# Reshaping a minibinder against ribosomal protein uS17c

The target is small ribosomal subunit protein uS17c from *Phaeodactylum tricornutum*: MPVKQQIGIVISNKMQKTIVVKIENRYPHPMYSKTLIKTKKYLAHDELGECNIGDQVLVEECRPLSKRKRWKLIKILSKSSLIN

The starting design is a 93-residue helical minibinder: SERERLMRRLIEEELDLEDEVVESPENLRRVAEEQDMSEEDLLDNLEDFVSDPDNQRVIERVASPDQRRRLRRARVRLERFKERLEAEEAANQ

Here is the predicted structure of the unmutated complex.
Amino acid sequence: MPVKQQIGIVISNKMQKTIVVKIENRYPHPMYSKTLIKTKKYLAHDELGECNIGDQVLVEECRPLSKRKRWKLIKILSKSSLIN
Amino acid sequence: SERERLMRRLIEEELDLEDEVVESPENLRRVAEEQDMSEEDLLDNLEDFVSDPDNQRVIERVASPDQRRRLRRARVRLERFKERLEAEEAANQ
């Protein structure tokens, strides 16, 4: 069974070895914005602590590392230029 | 840039989420369930977003003037909401 991967943006990096990643389609097009689906946050393990807010990352589903953490950081696809 | 526009959209979504969460403990519970997070982790995530000095340097560079006003207000509202929750928890002991 293939392992699921997701691309998202880091929105929190101050949790203990954990990043919160928000999965966002490139073009969210809400018809009648009041019914807009709330985007889901994913908790991913970041062992090295290399991610910063705004970075675009690839995460991969893994065996649960804790009750809520089922993803791990595979790589940083794009660093936010706003930090550098 | 495209990244800056994406960040402004994400900022807007987080501010809307925070507004919903701080309206009531019932909303906090519901949103946390929808996000598959504990209530404590959701509050920590929101506090990190609105209050962390390092993250605020990044966010303020991309945020619109309206978003910056909302961020300042959100900081106060989240703090007051957390104080309310702590007081209610203490009163129930």

The site spreads over the target's strands and neighbouring loops. Target Ile9, Ile11 and Ile53 offer hydrophobic surface, while its Lys14, Lys22 and Lys41 supply positive charge. The binder approaches mainly with its first, third and fourth helices. All structures and binding outcomes here come from computation, not measurement.

## 1. Positions 13 and 36

The first step changes binder glutamate 13 to methionine and aspartate 36 to serine. Glu13, in helix 1, forms a salt bridge with target Lys22 and a hydrogen bond to Thr39, though it sits near the target's like-charged Glu24. Asp36, in a loop, grazes target Lys40 and Arg68.

The binder with both replacements is predicted to bind less avidly than the starting design. No reliable pose emerges, but losing the salt bridge may outweigh any relief from repulsion.

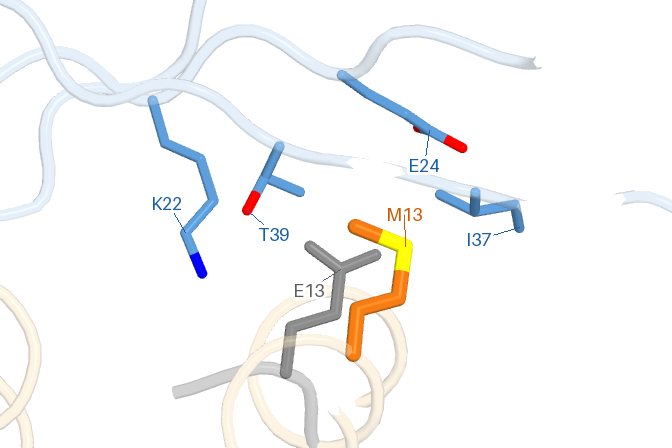
Glutamate 13 to methionine near target Lys22, Glu24 and Thr39, with the old side chain gray, the new one orange and target residues blue. In every panel, a dashed line is a polar contact in that particular model; the text goes by what most predictions agree on, which may be fewer bonds.

## 2. Positions 20 and 55

Next come glutamate 20 to aspartate and asparagine 55 to glutamate. Binder Glu20 has no lasting target partner, while Asn55, in helix 4, rests against target Ile53.

The short version for this pair: likely worse binding. The variant's placement is uncertain. A charge beside a hydrophobic side chain could be costly, though neither replacement is tested alone.

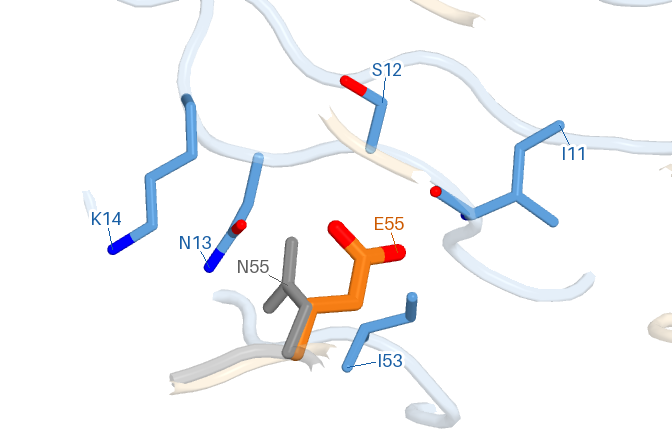
Asparagine 55 to glutamate, overlaid on the earlier pose near target Asn13, Lys14 and Ile53.

## 3. Position 17

This step changes leucine 17 to glutamate in helix 1, where the leucine only brushes target Lys41.

What this does, basically, is boost predicted binding by a wide margin. Glu17 forms a salt bridge with that lysine, so charge pairing probably makes better use of the position. Binder Gln35 also settles against target Lys41 and binder Phe49 against target Ile11, while binder Met37 leaves target Leu43. This becomes the running best.

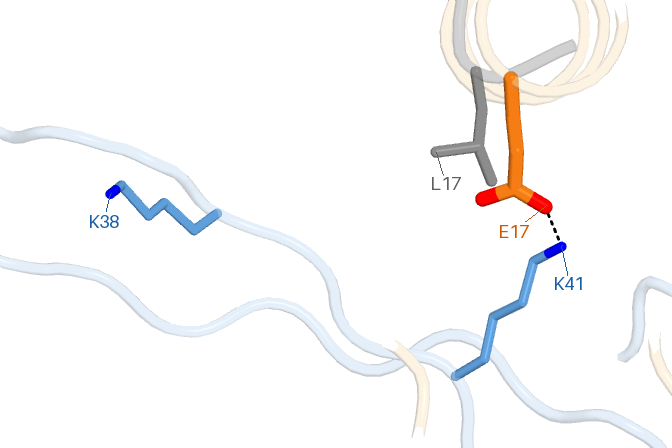
Leucine 17 to glutamate, with target Lys38 and Lys41.

## 4. Positions 37 and 61

Here the replacements are methionine 37 to glutamine and arginine 61 to tyrosine. The binder's loop methionine lies against target Lys41, and Arg61, in helix 4, skims target Leu82, Ile83 and Asn84.

This binder is expected to bind far less avidly than the running best. Without a dependable pose, the cause stays open, though polar glutamine may suit the lysine's hydrocarbon stem less well than methionine.

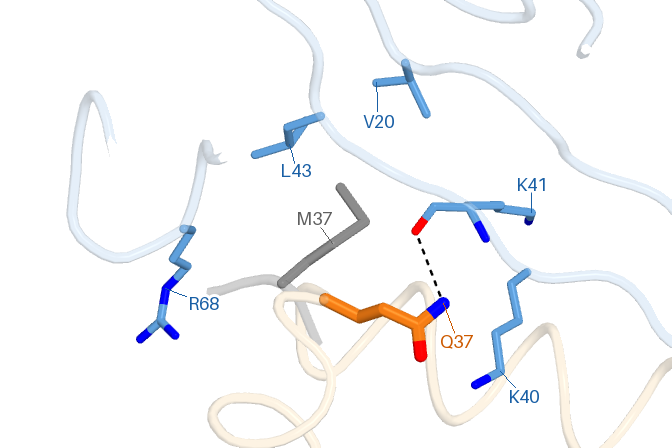
Methionine 37 to glutamine, with target Val20, Lys41 and Leu43.

## 5. Position 55

Now asparagine 55 goes to alanine. In the running best, this asparagine hydrogen-bonds to target Asn13 and leans on target Ile53.

The short version: likely much worse binding. Alanine cannot make that side-chain bond and hardly reaches the isoleucine. Binder Asp48 loses some contact with target Ser12 and Lys14, and binder Phe49 leaves target Ile11, suggesting that the asparagine steadies this whole patch. A new salt bridge from binder Asp36 to target Arg70 does not compensate.

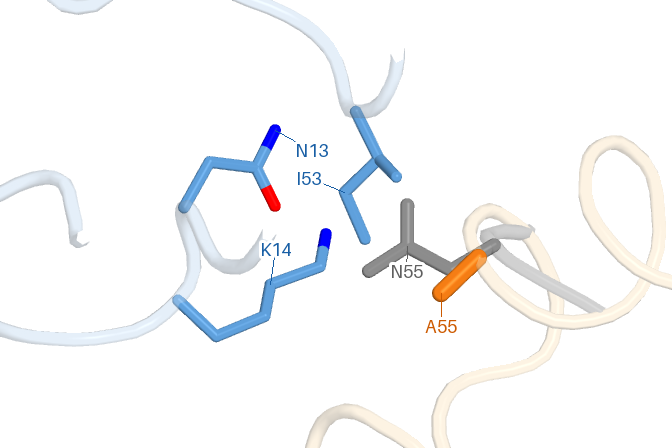
Asparagine 55 to alanine, with target Asn13, Lys14 and Ile53.

## 6. Positions 14 and 48

This step combines glutamate 14 to phenylalanine with aspartate 48 to tyrosine. Binder Glu14 bridges target Lys22 and Lys41. Asp48, in helix 3, hydrogen-bonds to target Ser12 and the backbone of target Asn13 and Lys14.

What the pair does is sharply reduce predicted binding. No convincing complex is modelled. Both replacements put bulky rings where carboxylates have polar partners, so either could be responsible.

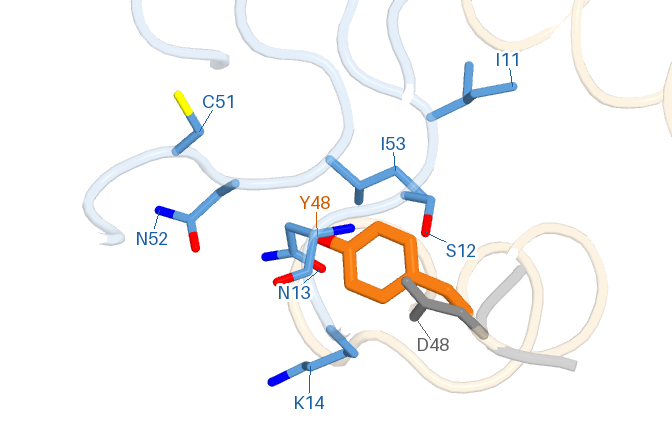
Aspartate 48 to tyrosine, overlaid on the earlier pose near target Ser12, Asn13 and Lys14.

## 7. Position 9

The replacement is arginine 9 to lysine in helix 1, where the arginine forms a salt bridge with target Glu24.

The lysine variant is predicted to bind about as avidly as the running best. Lys9 finds no steady partner, and binder Glu13 loses its hydrogen bond to target Thr39. Both interactions therefore look dispensable, though the arginine stays.

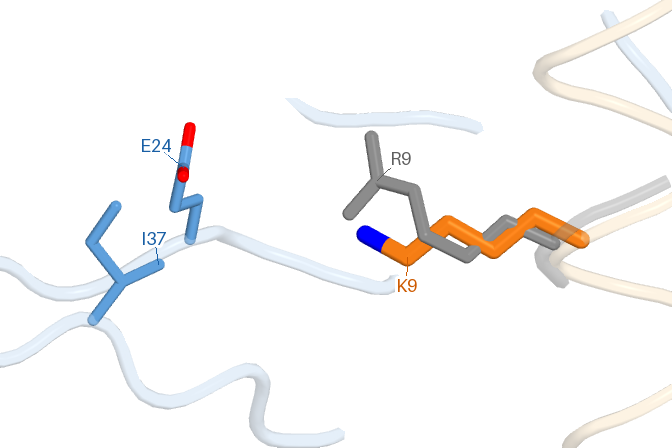
Arginine 9 to lysine, with target Glu24 and Ile37.

## 8. Positions 9 and 48

Arginine 9 to alanine comes with aspartate 48 to glutamate. The arginine pairs with target Glu24, and the aspartate nestles against target Ser12 through Lys14.

In short, binding is likely much worse. Ala9 loses the bridge, while Glu48 keeps the aspartate's contacts. Nearby, however, binder Asn45, Phe49 and Asn55 lose contacts with target Val20, Ile11 and Asn13, respectively. Since the bridge seems expendable in step 7, I suspect the longer acid displaces its neighbours, although this pair cannot prove it.

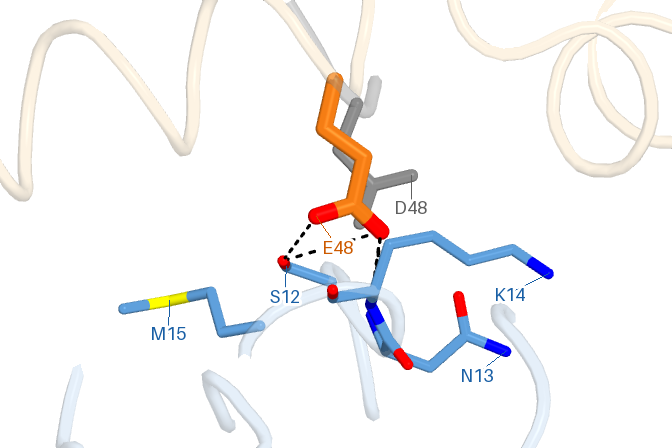
Aspartate 48 to glutamate, with target Ser12, Asn13, Lys14 and Met15.

## 9. Position 38

This step changes serine 38 to glutamine, at a binder loop position in glancing contact with target Arg68.

What this does, basically, is leave predicted binding as it was. The longer side chain lies against the arginine, but that peripheral contact apparently adds little. Serine is retained.

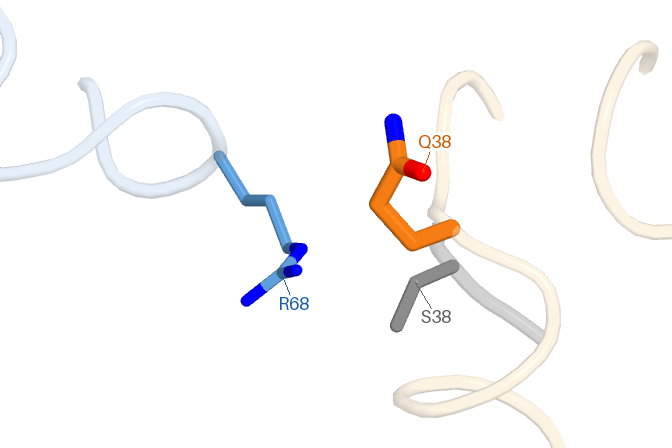
Serine 38 to glutamine, beside target Arg68.

## 10. Positions 17 and 58

Next are glutamate 17 to arginine and valine 58 to methionine. Glu17 pairs with target Lys41, while Val58, in helix 4, sits among target Ile53, Leu82 and Ile83.

This binder is expected to bind far less avidly than the running best, and it cannot be placed with confidence. Reversing the charge beside the lysine plausibly turns attraction into repulsion, though methionine might also crowd the valine's niche.

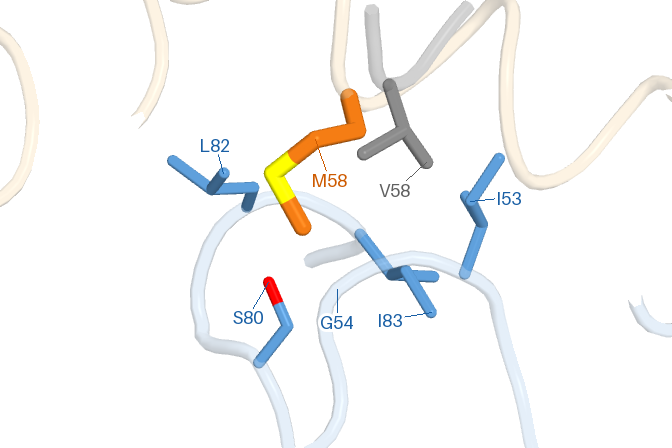
Valine 58 to methionine, overlaid on the earlier pose near target Ile53, Leu82 and Ile83.

## 11. Position 48

Here aspartate 48 goes to serine alone. The aspartate's hydrogen bonds run to target Ser12 and the backbone of target Asn13 and Lys14.

The short version for serine: likely worse binding. It still touches the lysine but loses those bonds. Binder Phe49, Asp54 and Asn55 also lose interactions with target Ile11, Lys14 and Asn13, respectively. Given the glutamate and tyrosine variants too, this position seems to need both a carboxylate and a short reach.

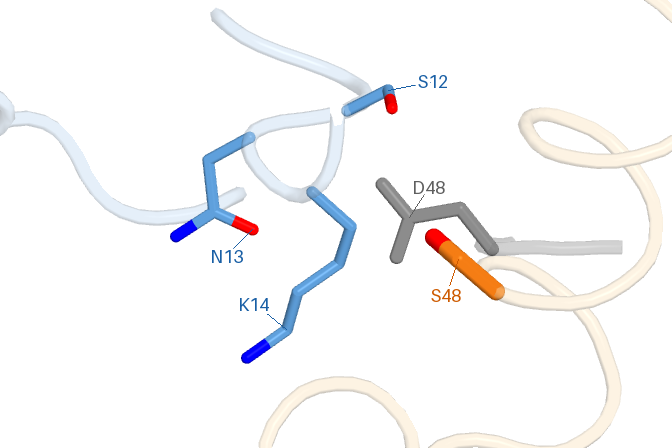
Aspartate 48 to serine, with target Ser12, Asn13 and Lys14.

## 12. Positions 17 and 41

This step changes glutamate 17 to serine and aspartate 41 to tyrosine. The glutamate bridges to target Lys41, and the aspartate, in helix 3, rests on target Met15.

What these do is greatly reduce predicted binding, leaving no trustworthy pose. Serine cannot supply the salt bridge gained in step 3, which may explain the drop, but the tyrosine's bulk could contribute.

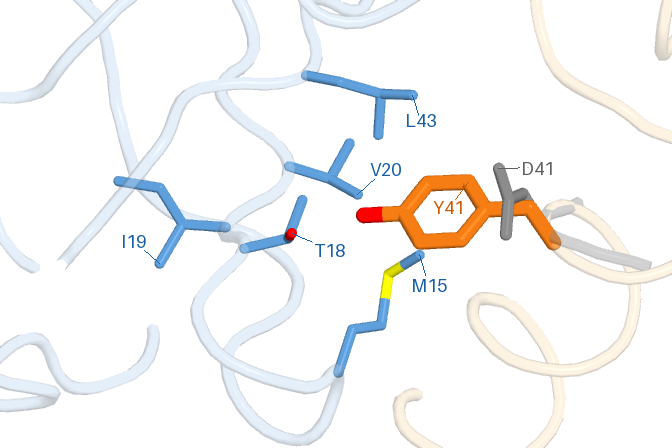
Aspartate 41 to tyrosine, overlaid on the earlier pose near target Met15, Val20 and Leu43.

## 13. Positions 10 and 54

The replacements are leucine 10 to isoleucine and aspartate 54 to glutamate. Leu10, in helix 1, contacts target Ile9 and Lys22, while Asp54, in helix 4, pairs with target Lys14.

The binder with both is predicted to bind more avidly than the running best, and both carry forward. Ile10 keeps only target Ile9, while Glu54 retains its salt bridge and adds packing along the lysine. Binder Met37 regains target Leu43, and binder Glu13 packs against target Lys22 but loses its bond to Thr39. Closer packing may explain the gain, though neither replacement can claim it alone.

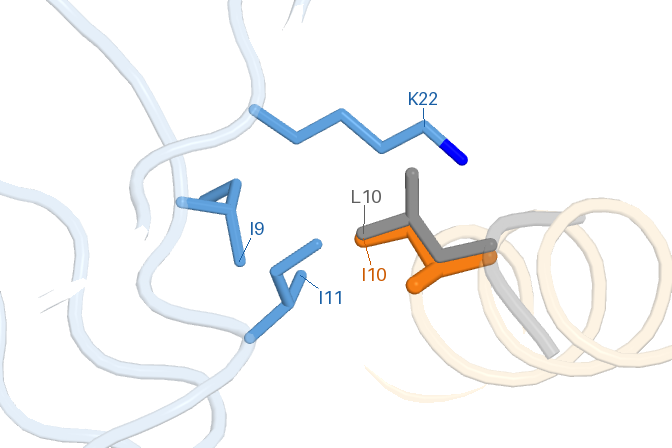
Leucine 10 to isoleucine, with target Ile9, Ile11 and Lys22.

## 14. Positions 45 and 52

Asparagine 45 to alanine accompanies aspartate 52 to asparagine. Asn45, in helix 3, touches target Ser12 and Val20 and hydrogen-bonds to target Lys41. Asp52, in a loop, lies against target Lys14.

The short version here: likely worse binding. Both new side chains make only slight contact, and binder Arg3 loses its bond to the backbone of target Gly54 while gaining contact with target Ile83. Removing negative charge near target Lys14 could matter, but this step cannot separate the replacements.

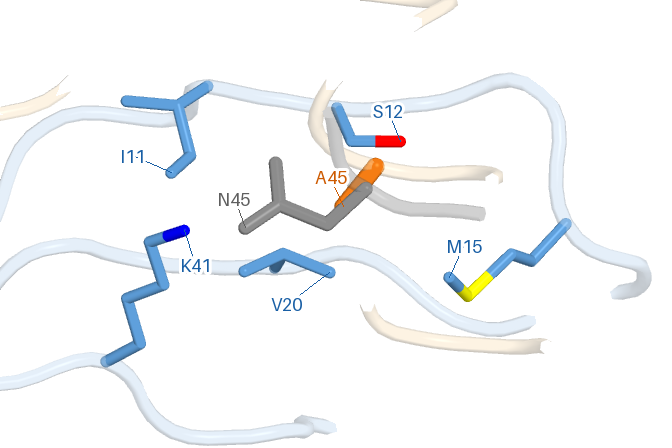
Asparagine 45 to alanine, with target Ser12, Val20 and Lys41.

## 15. Position 35

This step shortens glutamine 35 to asparagine in helix 2. The glutamine lies along target Lys41 and hydrogen-bonds to its backbone.

What this does is leave predicted binding about the same. Asn35 scarcely reaches the lysine, and binder Met37 slips off target Leu43, suggesting that these contacts contribute little. Glutamine stays.

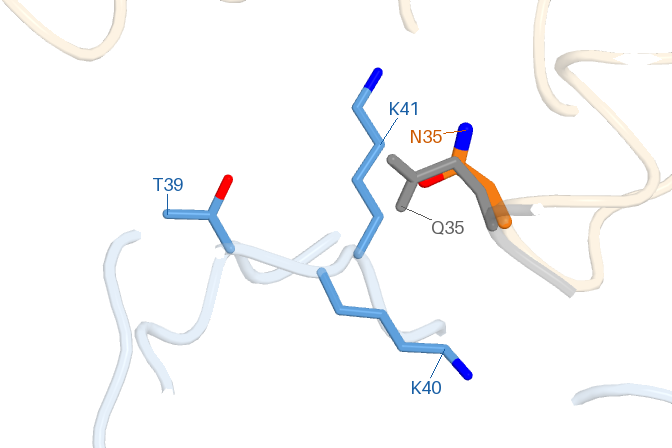
Glutamine 35 to asparagine, with target Thr39, Lys40 and Lys41.

## 16. Positions 4 and 45

Now glutamate 4 to alanine accompanies asparagine 45 to alanine. Glu4, in helix 1, rests on target Leu82, and Asn45 contacts target Ser12, Val20 and Lys41.

This binder is expected to bind more avidly than the running best, and both replacements are kept. Neither alanine makes much contact, so their own interactions do not explain the gain. Binder Arg3 reaches target Ile83, and binder Asp36 and Arg61 gain backbone-mediated hydrogen bonds with target Arg68 and Ser80, while some packing elsewhere is lost. The binder may be settling differently. Since step 14 shares Ala45, the opposite outcomes point to the accompanying replacements, without showing that Ala45 itself helps.

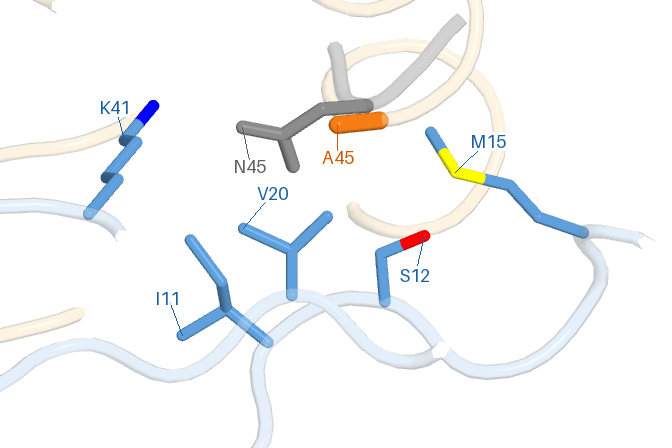
Asparagine 45 to alanine, with target Ile11, Ser12, Met15, Val20 and Lys41.

## What the target wants

The best design overall comes from step 16: SERARLMRRIIEEELDEEDEVVESPENLRRVAEEQDMSEEDLLDALEDFVSDPENQRVIERVASPDQRRRLRRARVRLERFKERLEAEEAANQ

It carries Ala4, Ile10, Glu17, Ala45 and Glu54, and is predicted to bind far better than the start, with a confidently modelled interface.

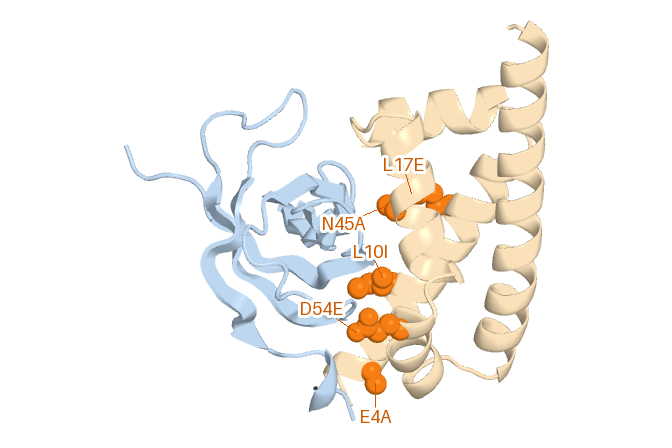
The final complex, with the target pale blue, the binder pale orange and side chains that differ from the start as orange spheres.

The predictions favor acids facing the target's lysines. Binder Glu13, Glu14 and Glu17 engage target Lys22 and Lys41, with the cleanest evidence for Glu17, while binder Asp52 and Glu54 pair with target Lys14.

They also favor a precise polar fit along target Ser12 through Lys14, supplied by aspartate at binder position 48 and asparagine at 55. Hydrophobic contacts accompany this network, with binder Ile10 on target Ile9 and binder Phe49 on target Ile11 and Ile53, though their separate contributions are untested.

Binder positions 9, 35 and 38 tolerate the single replacements tried. The predictions argue against trimming Asn55 or changing Asp48 and, less certainly because those replacements come in pairs, against neutralizing or reversing the acids that face the lysines.